Nanobody substitutions against a Pseudomonas valyl-tRNA synthetase

The target was a Pseudomonas protein annotated as valyl-tRNA synthetase, possibly a single domain of it. The site comprised a helical surface and an adjoining loop.

Target sequence: MRNVKITLIALALASGTTVAQGKALREGDRYMCSWGAGTAARAQELKLAGVSLYAARQKIQRYKFDKSWMRMMAMGITEQTYDSPSRLKPTAVRASFYEECVRYKLARK

Starting nanobody: QVQLQESGGGLVQPGGSLRLSCAASGSITSFRDLGWYRQPPGKQREWVATINNAGSTDYADSVKGRFAISRDNAKNTVYLQMNDLKPEDTAVYYCNASSFFSSSWGQGTQVTVSS

Structure prediction before any mutation:
Amino acid sequence: MRNVKITLIALALASGTTVAQGKALREGDRYMCSWGAGTAARAQELKLAGVSLYAARQKIQRYKFDKSWMRMMAMGITEQTYDSPSRLKPTAVRASFYEECVRYKLARK
Amino acid sequence: QVQLQESGGGLVQPGGSLRLSCAASGSITSFRDLGWYRQPPGKQREWVATINNAGSTDYADSVKGRFAISRDNAKNTVYLQMNDLKPEDTAVYYCNASSFFSSSWGQGTQVTVSS
């Protein structure tokens, strides 16, 4: 049973993660969603700047990848970003990716 | 898997208007982009318009100022308002819902603009 005090957003913002009202996203999933969102925004920046898909893949492959799935994910995100005809701002792409990633991860549980 | 069904196509005279609807079998809020594509007779499918989760829109140059995409999340529906229609807008129009994690296409609705 939870009290209304948990709804004090100012305290949650100050502490960052002290209280969760519902099912929490696992720390590994949160990291992946944030990292993927950054990758999507970078790919969109390159696309809007007129960088070819080939050159964009080269630039993003210079990321430090601790695991092979990260490299595969980054390449997939880059290709999907270039396949989209959208010229939306990179910040919009970042936000959309993160939101969808969180929903996807929570829906799988 | 979300299923999409387009409606609202038909025969219309040049200069006329049509409103296409795309009904989804589930929530559309989980998709990064909702969009409309079209396939003119004998040509490849081409992009028409996109609306993202934040409500930002983008359009192909050939339809800017004449077409407007919108969404109603409560009804799980995407719309394409098409004004000042021209013969070159004749095509099968497809709704698409896509994200970095899934993609769904509708079956299409025919729009014919003819005198």

All structures and outcomes here came from computation, not from measurement. Residues are numbered sequentially along each chain, rather than by an antibody scheme. The starting nanobody, which had no reliable pose, served as the current lead until a candidate outranked it.

1. S98N/F100H changed two CDR3 residues, neither with dependable target contacts. The candidate ranked lower and was dropped. It also lacked a reliable pose, leaving no structural explanation.

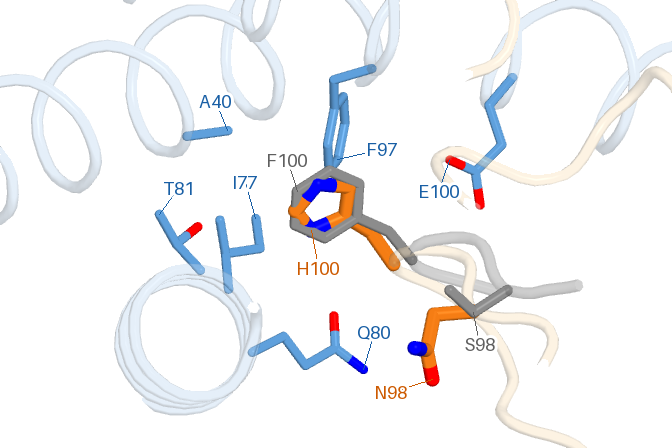
S98N/F100H near target Ile77, Gln80 and Phe97, with old side chains gray, new ones orange and target residues blue. Dashes in these pictures mark polar contacts in a single prediction; the discussion ignores those that don't recur across predictions.

2. F100W enlarged the same unplaced CDR3 phenylalanine. It outperformed the start in silico and became the current lead. Trp100 lay against target Ala40, Ile77, Gln80, Thr81, Val93, Phe97 and Glu100, hydrogen bonding to Ser96 and, through its backbone, to Gln80 and Glu100. The indole probably suited this largely nonpolar patch by offering more surface and a hydrogen bond donor.

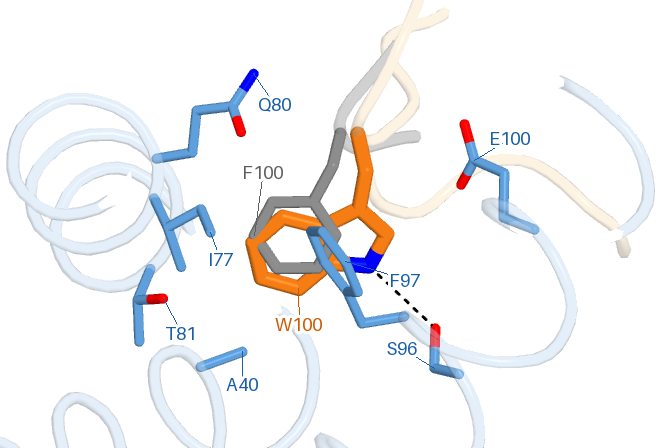
F100W among target Ala40, Ile77, Gln80, Ser96 and Phe97.

3. D33N neutralized a CDR1 aspartate that hydrogen bonded to target Ser84. Predicted binding was reduced, and Asp33 stayed. No dependable pose remained, perhaps because an amide accepts a serine's hydrogen bond less strongly than a carboxylate does.

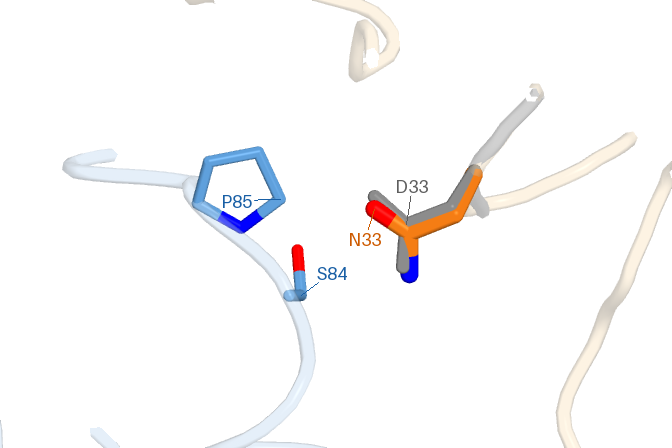
D33N laid onto the earlier pose, beside target Ser84 and Pro85.

4. D33S/N52S shortened that aspartate and a CDR2 asparagine that grazed target Ser86. The pair was computed to be unfavorable and was discarded. The nanobody could not be placed confidently, and either substitution might have been responsible.

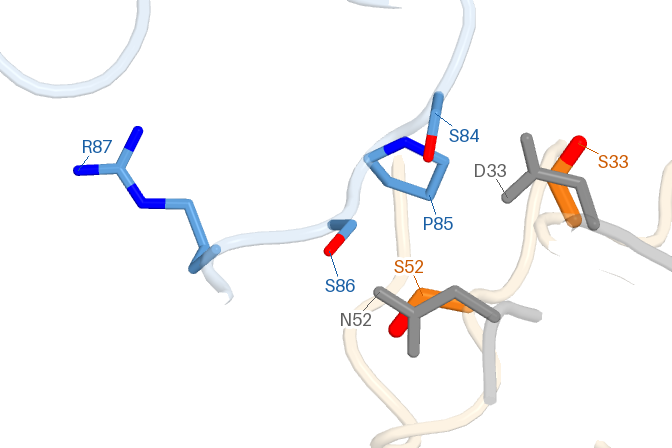
D33S/N52S beside the target loop from Ser84 to Arg87.

5. F101K put lysine in place of a CDR3 ring that rested against target Phe97, Glu100, Cys101 and Tyr104, with a backbone hydrogen bond to Glu100. It ranked lower and was not kept. The pose became uncertain, suggesting that a positive charge near the glutamate could not replace aromatic packing.

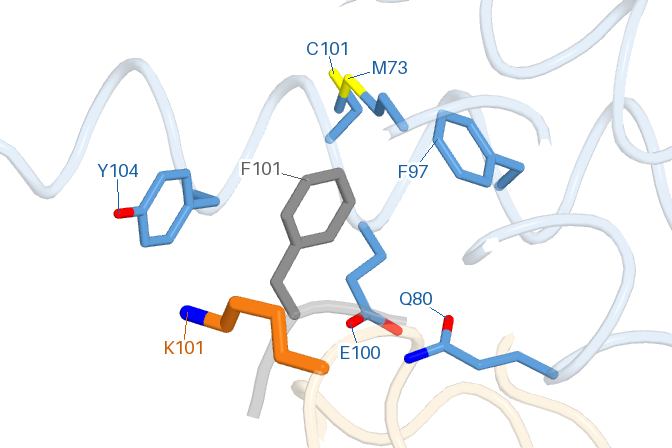
F101K near target Phe97, Glu100, Cys101 and Tyr104.

6. F101N exchanged the same ring for a small amide. This candidate underperformed in silico, so Phe101 remained. Asn101 only brushed target Ile6, Leu8 and Glu100, while binder Asp58 gained a hydrogen bond to the target Arg87 backbone. That bond apparently did not offset the lost packing.

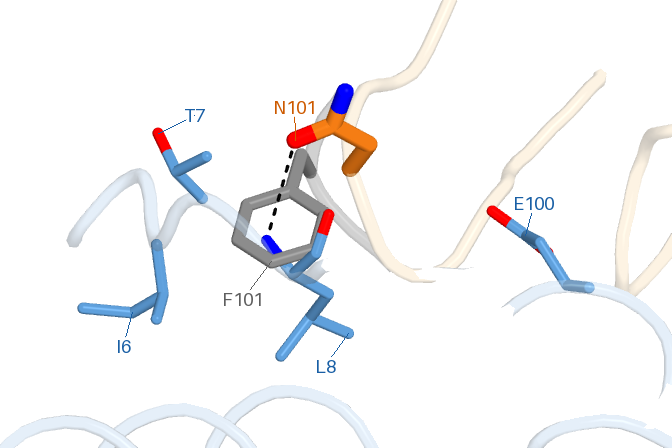
F101N near target Ile6, Leu8 and Glu100, with the old binder laid onto the new pose.

7. W100L replaced the tryptophan spanning the target's Ala40, Ile77 and Phe97 patch. It was predicted to be severely damaging and was rejected. No credible pose survived. Leucine is hydrophobic but smaller and cannot donate a side-chain hydrogen bond, so hydrophobicity alone seemed insufficient.

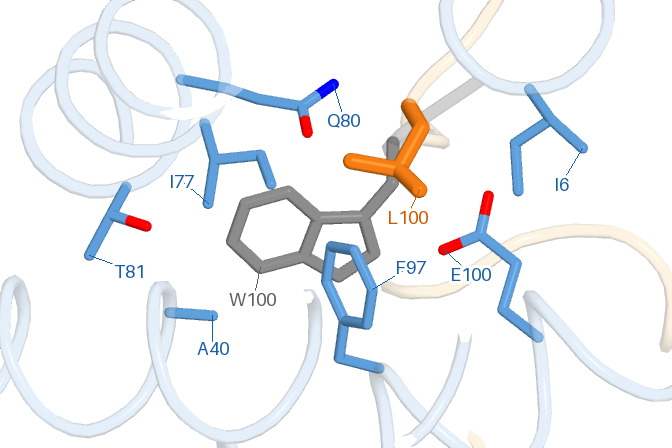
W100L near target Ala40, Ile77, Gln80 and Phe97.

8. S30F/W100D changed a CDR1 serine lightly touching target Glu100 and Arg103, along with the same tryptophan. The candidate ranked far lower and was set aside. Its placement was unreliable. Swapping the indole for a carboxylate on a nonpolar patch was the likelier cause, though neither substitution was isolated.

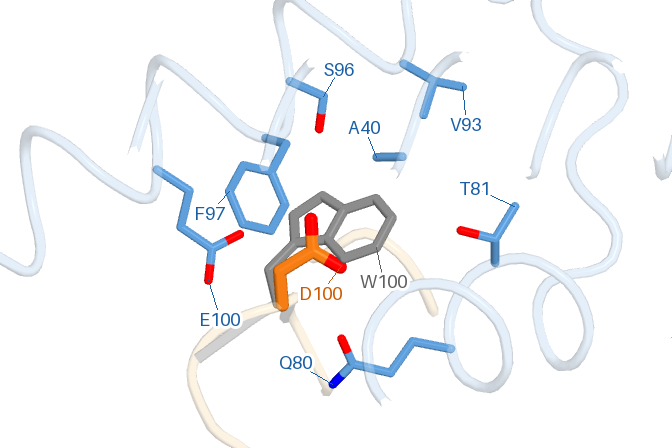
W100D laid onto the earlier pose, among target Ala40, Val93, Ser96 and Phe97.

9. D33S alone altered the hydrogen bond partner of target Ser84. Predicted binding was reduced, leaving the current lead in place. The pose was again uncertain. With both serine and asparagine falling short, this position appeared to need the carboxylate.

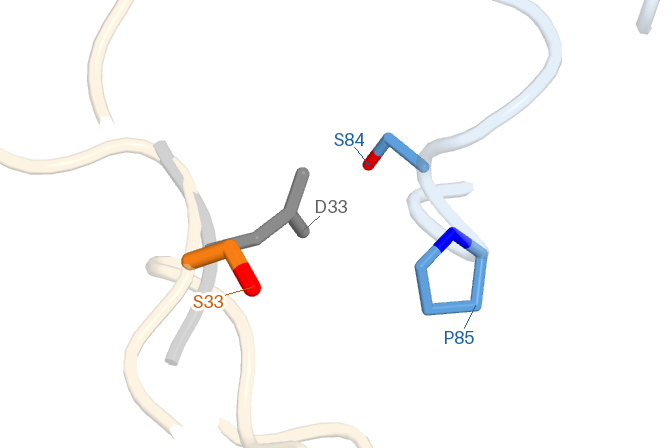
D33S beside target Ser84 and Pro85.

10. N52S alone shortened the asparagine at the edge of target Ser86. It outperformed the current lead by a wide margin in silico and replaced it. The pose shifted, bringing Ser52 against target Pro85 and Ser86, and binder Ser56 against Pro85. A smaller side chain probably let CDR2 approach the loop, a benefit that D33S had apparently masked in candidate 4.

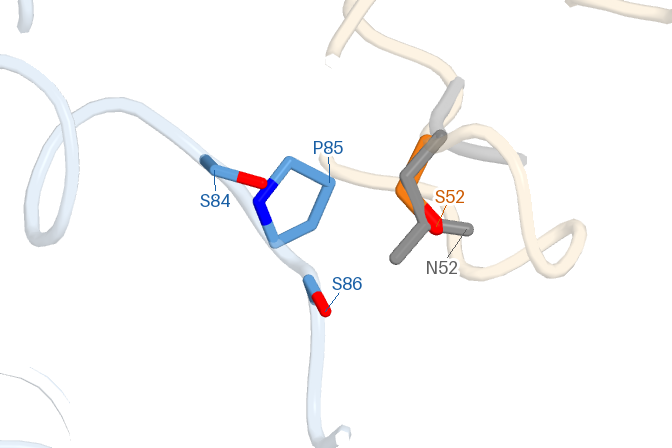
N52S beside target Ser84, Pro85 and Ser86, with the old binder laid onto the new pose.

11. A54D added a carboxylate where a CDR2 alanine had skimmed target Leu88. The substitution was predicted to be advantageous and was carried forward. Asp54 met target Ser86 and Leu88 and hydrogen bonded to the Arg87 backbone. The loop's exposed backbone likely suited a short acceptor.

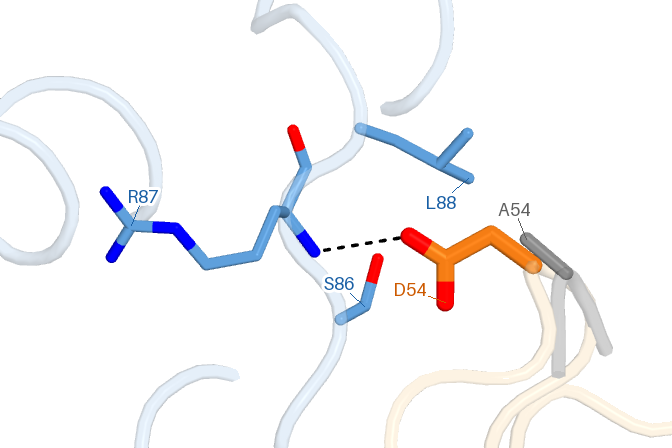
A54D beside target Ser86, Arg87 and Leu88.

12. F101I substituted a branched side chain for the ring against target Phe97, Glu100, Cys101 and Tyr104. It was computed to be strongly unfavorable and was dropped. Ile101 retained only the Tyr104 contact and the backbone bond to Glu100. In a shifted pose, binder Trp47 and Asp58 reached target Pro85 and Arg87, respectively, but binder Asp33 and Ser52 lost their loop packing. The flat ring seemed to help position the whole nanobody.

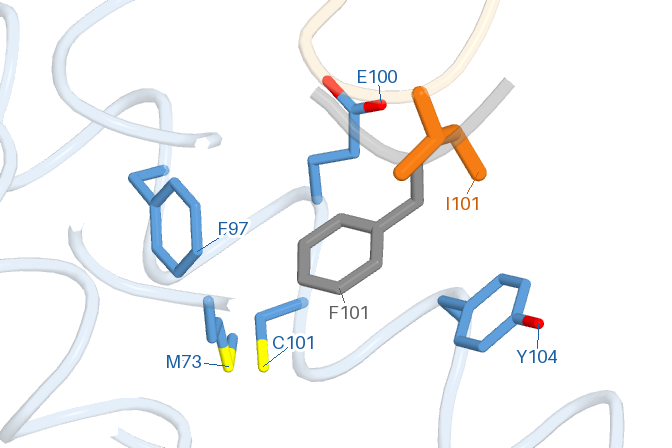
F101I near target Phe97, Glu100, Cys101 and Tyr104.

13. S52D enlarged and charged the serine adjoining target Pro85 and Ser86. The candidate ranked much lower, and Ser52 stayed. Asp52 kept both contacts, but binder Asp54 lost target Ser86 and its Arg87 bond, and binder Asp58 lost Pro85. Like the similarly sized asparagine, aspartate may have crowded the loop.

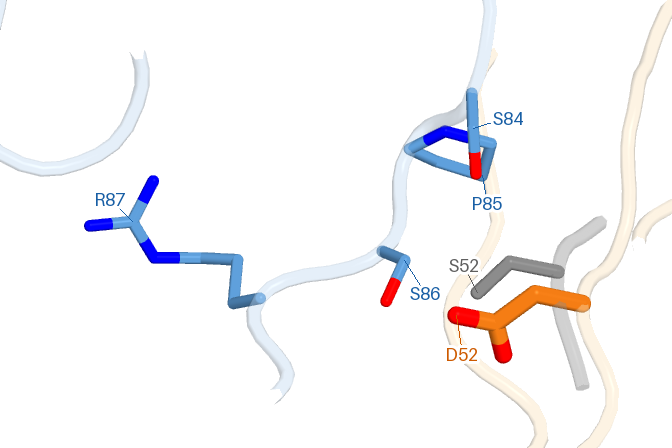
S52D beside the target loop from Ser84 to Arg87.

14. S52A removed the hydroxyl from that same serine. Predicted binding was essentially unchanged, and the current lead was retained. Ala52 still touched target Pro85 and Ser86, while binder Arg32 gained contact with target Gln80 and binder Asp54 lost its packing with Ser86. Small size therefore seemed to matter more than the hydroxyl.

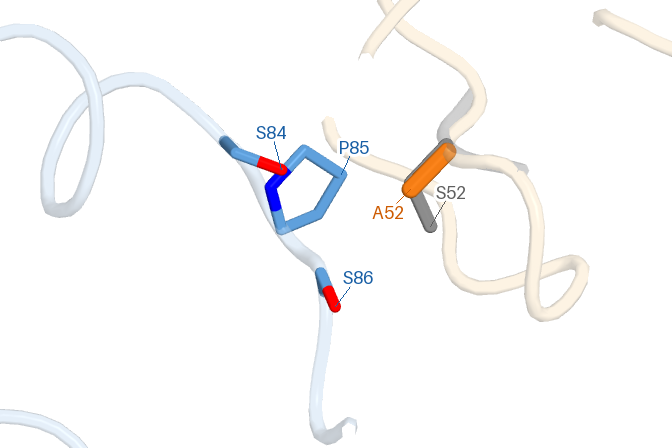
S52A beside target Ser84, Pro85 and Ser86.

15. N53D/G55D placed aspartates at two CDR2 positions with no persistent target contact. The pair was computed to be favorable and became the current lead. Asp53 hydrogen bonded to target Ser86 and touched Leu88, Asp55 made no lasting contact, and binder Arg32 came near the similarly charged target Lys47. The Asp53 contacts were a plausible explanation, but the two substitutions were never separated.

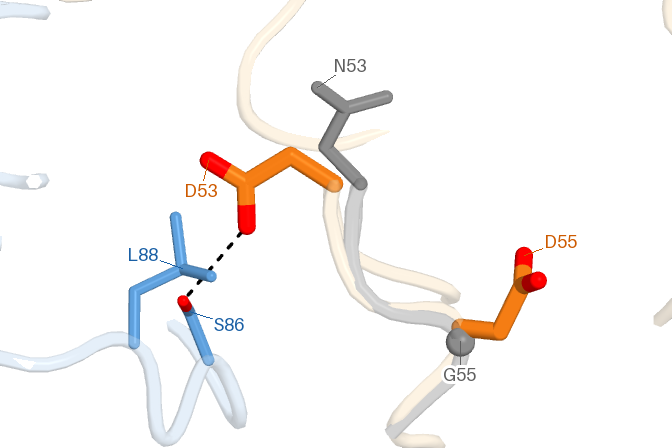
N53D/G55D near target Ser86 and Leu88.

16. S56I added nonpolar bulk to a CDR2 serine touching target Pro85. It was predicted to be tolerated, ranking about level, and was not adopted. Ile56 kept that contact. Binder Asp54 gained hydrogen bonds to target Ser86 and the Leu88 backbone, Asp53 lost its contacts with both, and binder Arg32 was no longer near target Lys47. These exchanges may have canceled out.

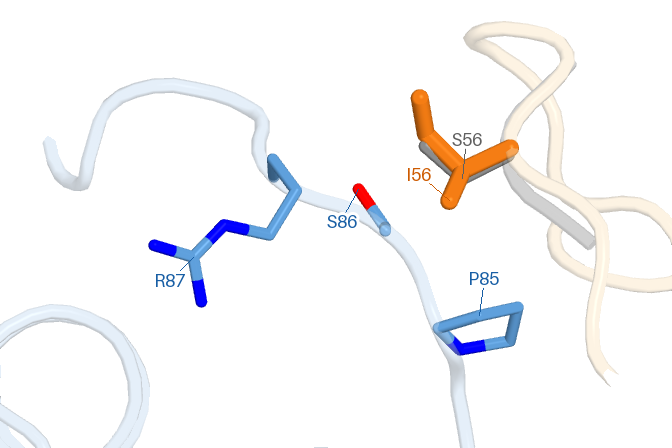
S56I beside target Pro85, Ser86 and Arg87.

17. R32I replaced a CDR1 arginine that hydrogen bonded to target Ser84 while sitting near Lys47. Predicted binding was sharply reduced, so Arg32 was kept. No trustworthy pose emerged. The long polar side chain apparently contributed more than the nearby like charge cost.

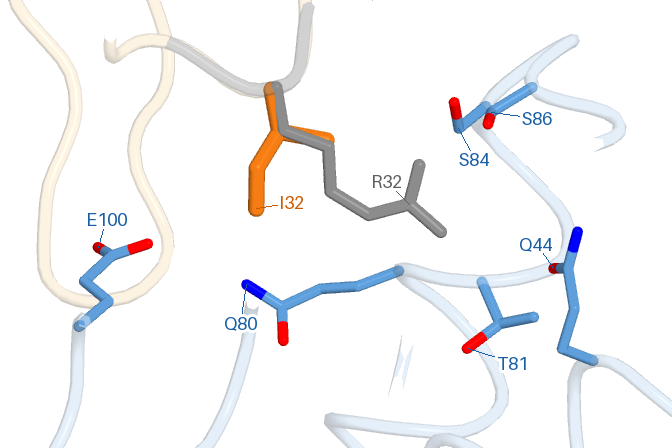
R32I laid onto the earlier pose, near target Gln44, Gln80 and Ser84.

18. T50S/F101S trimmed a CDR2 threonine touching target Pro85 and the ring against target Phe97, Cys101 and Tyr104. The candidate underperformed heavily in silico and was discarded. In a different pose, Ser50 just reached target Arg87, and Ser101 had only hydrogen bonds to target Glu100. Earlier results pointed to the missing ring, although T50S could have contributed.

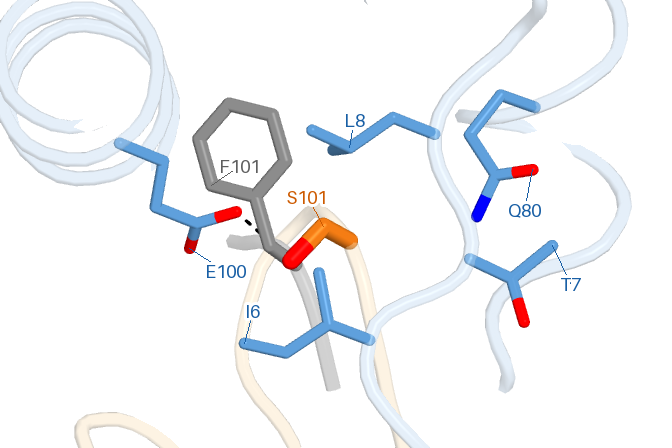
F101S near target Ile6, Leu8 and Glu100, with the old binder laid onto the new pose.

19. W100L was revisited with the altered CDR2, where the tryptophan touched target Ala40, Gln80, Val93, Phe97 and Glu100 and bonded to Ser96. It ranked far lower and was rejected. The pose again lost its reliability, suggesting that the added loop contacts could not stand in for the indole.

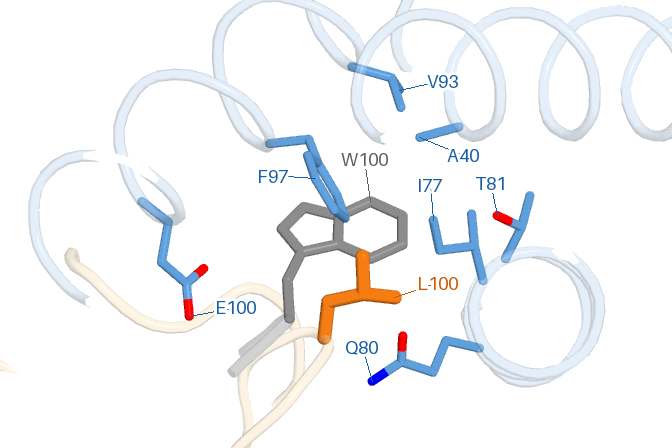
W100L laid onto the earlier pose, among target Ala40, Gln80, Val93 and Phe97.

The best design was candidate 15, carrying N52S/N53D/A54D/G55D/F100W. It ranked far above the start and had a confidently predicted interface.

Final nanobody: QVQLQESGGGLVQPGGSLRLSCAASGSITSFRDLGWYRQPPGKQREWVATISDDDSTDYADSVKGRFAISRDNAKNTVYLQMNDLKPEDTAVYYCNASSWFSSSWGQGTQVTVSS

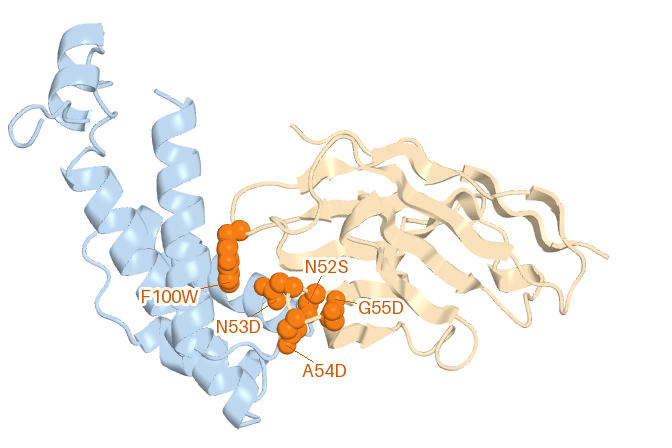
The final complex, with the target pale blue, the binder pale orange and side chains that differ from the start as orange spheres.

On the target's helices, the predictions favored two aromatic CDR3 residues: tryptophan at binder position 100, covering target Ala40, Val93 and Phe97 and bonding to Ser96, and phenylalanine at 101, against target Phe97, Cys101 and Tyr104. Both also made backbone hydrogen bonds to target Glu100, as part of a contact that included a hydrogen bond from binder Ser99.

Along the target loop, they favored binder Arg32 and Asp33 as partners for Ser84, serine or alanine at binder position 52 against Pro85 and Ser86, and aspartate at 54 to meet the Arg87 backbone. Aspartates at binder positions 53 and 55 were supported only as a pair, and 56 accepted serine or isoleucine. The changes to avoid, by these predictions, were aliphatic or polar replacements for either aromatic, loss of the arginine at 32 or the carboxylate at 33, and side chains as large as asparagine or aspartate at 52.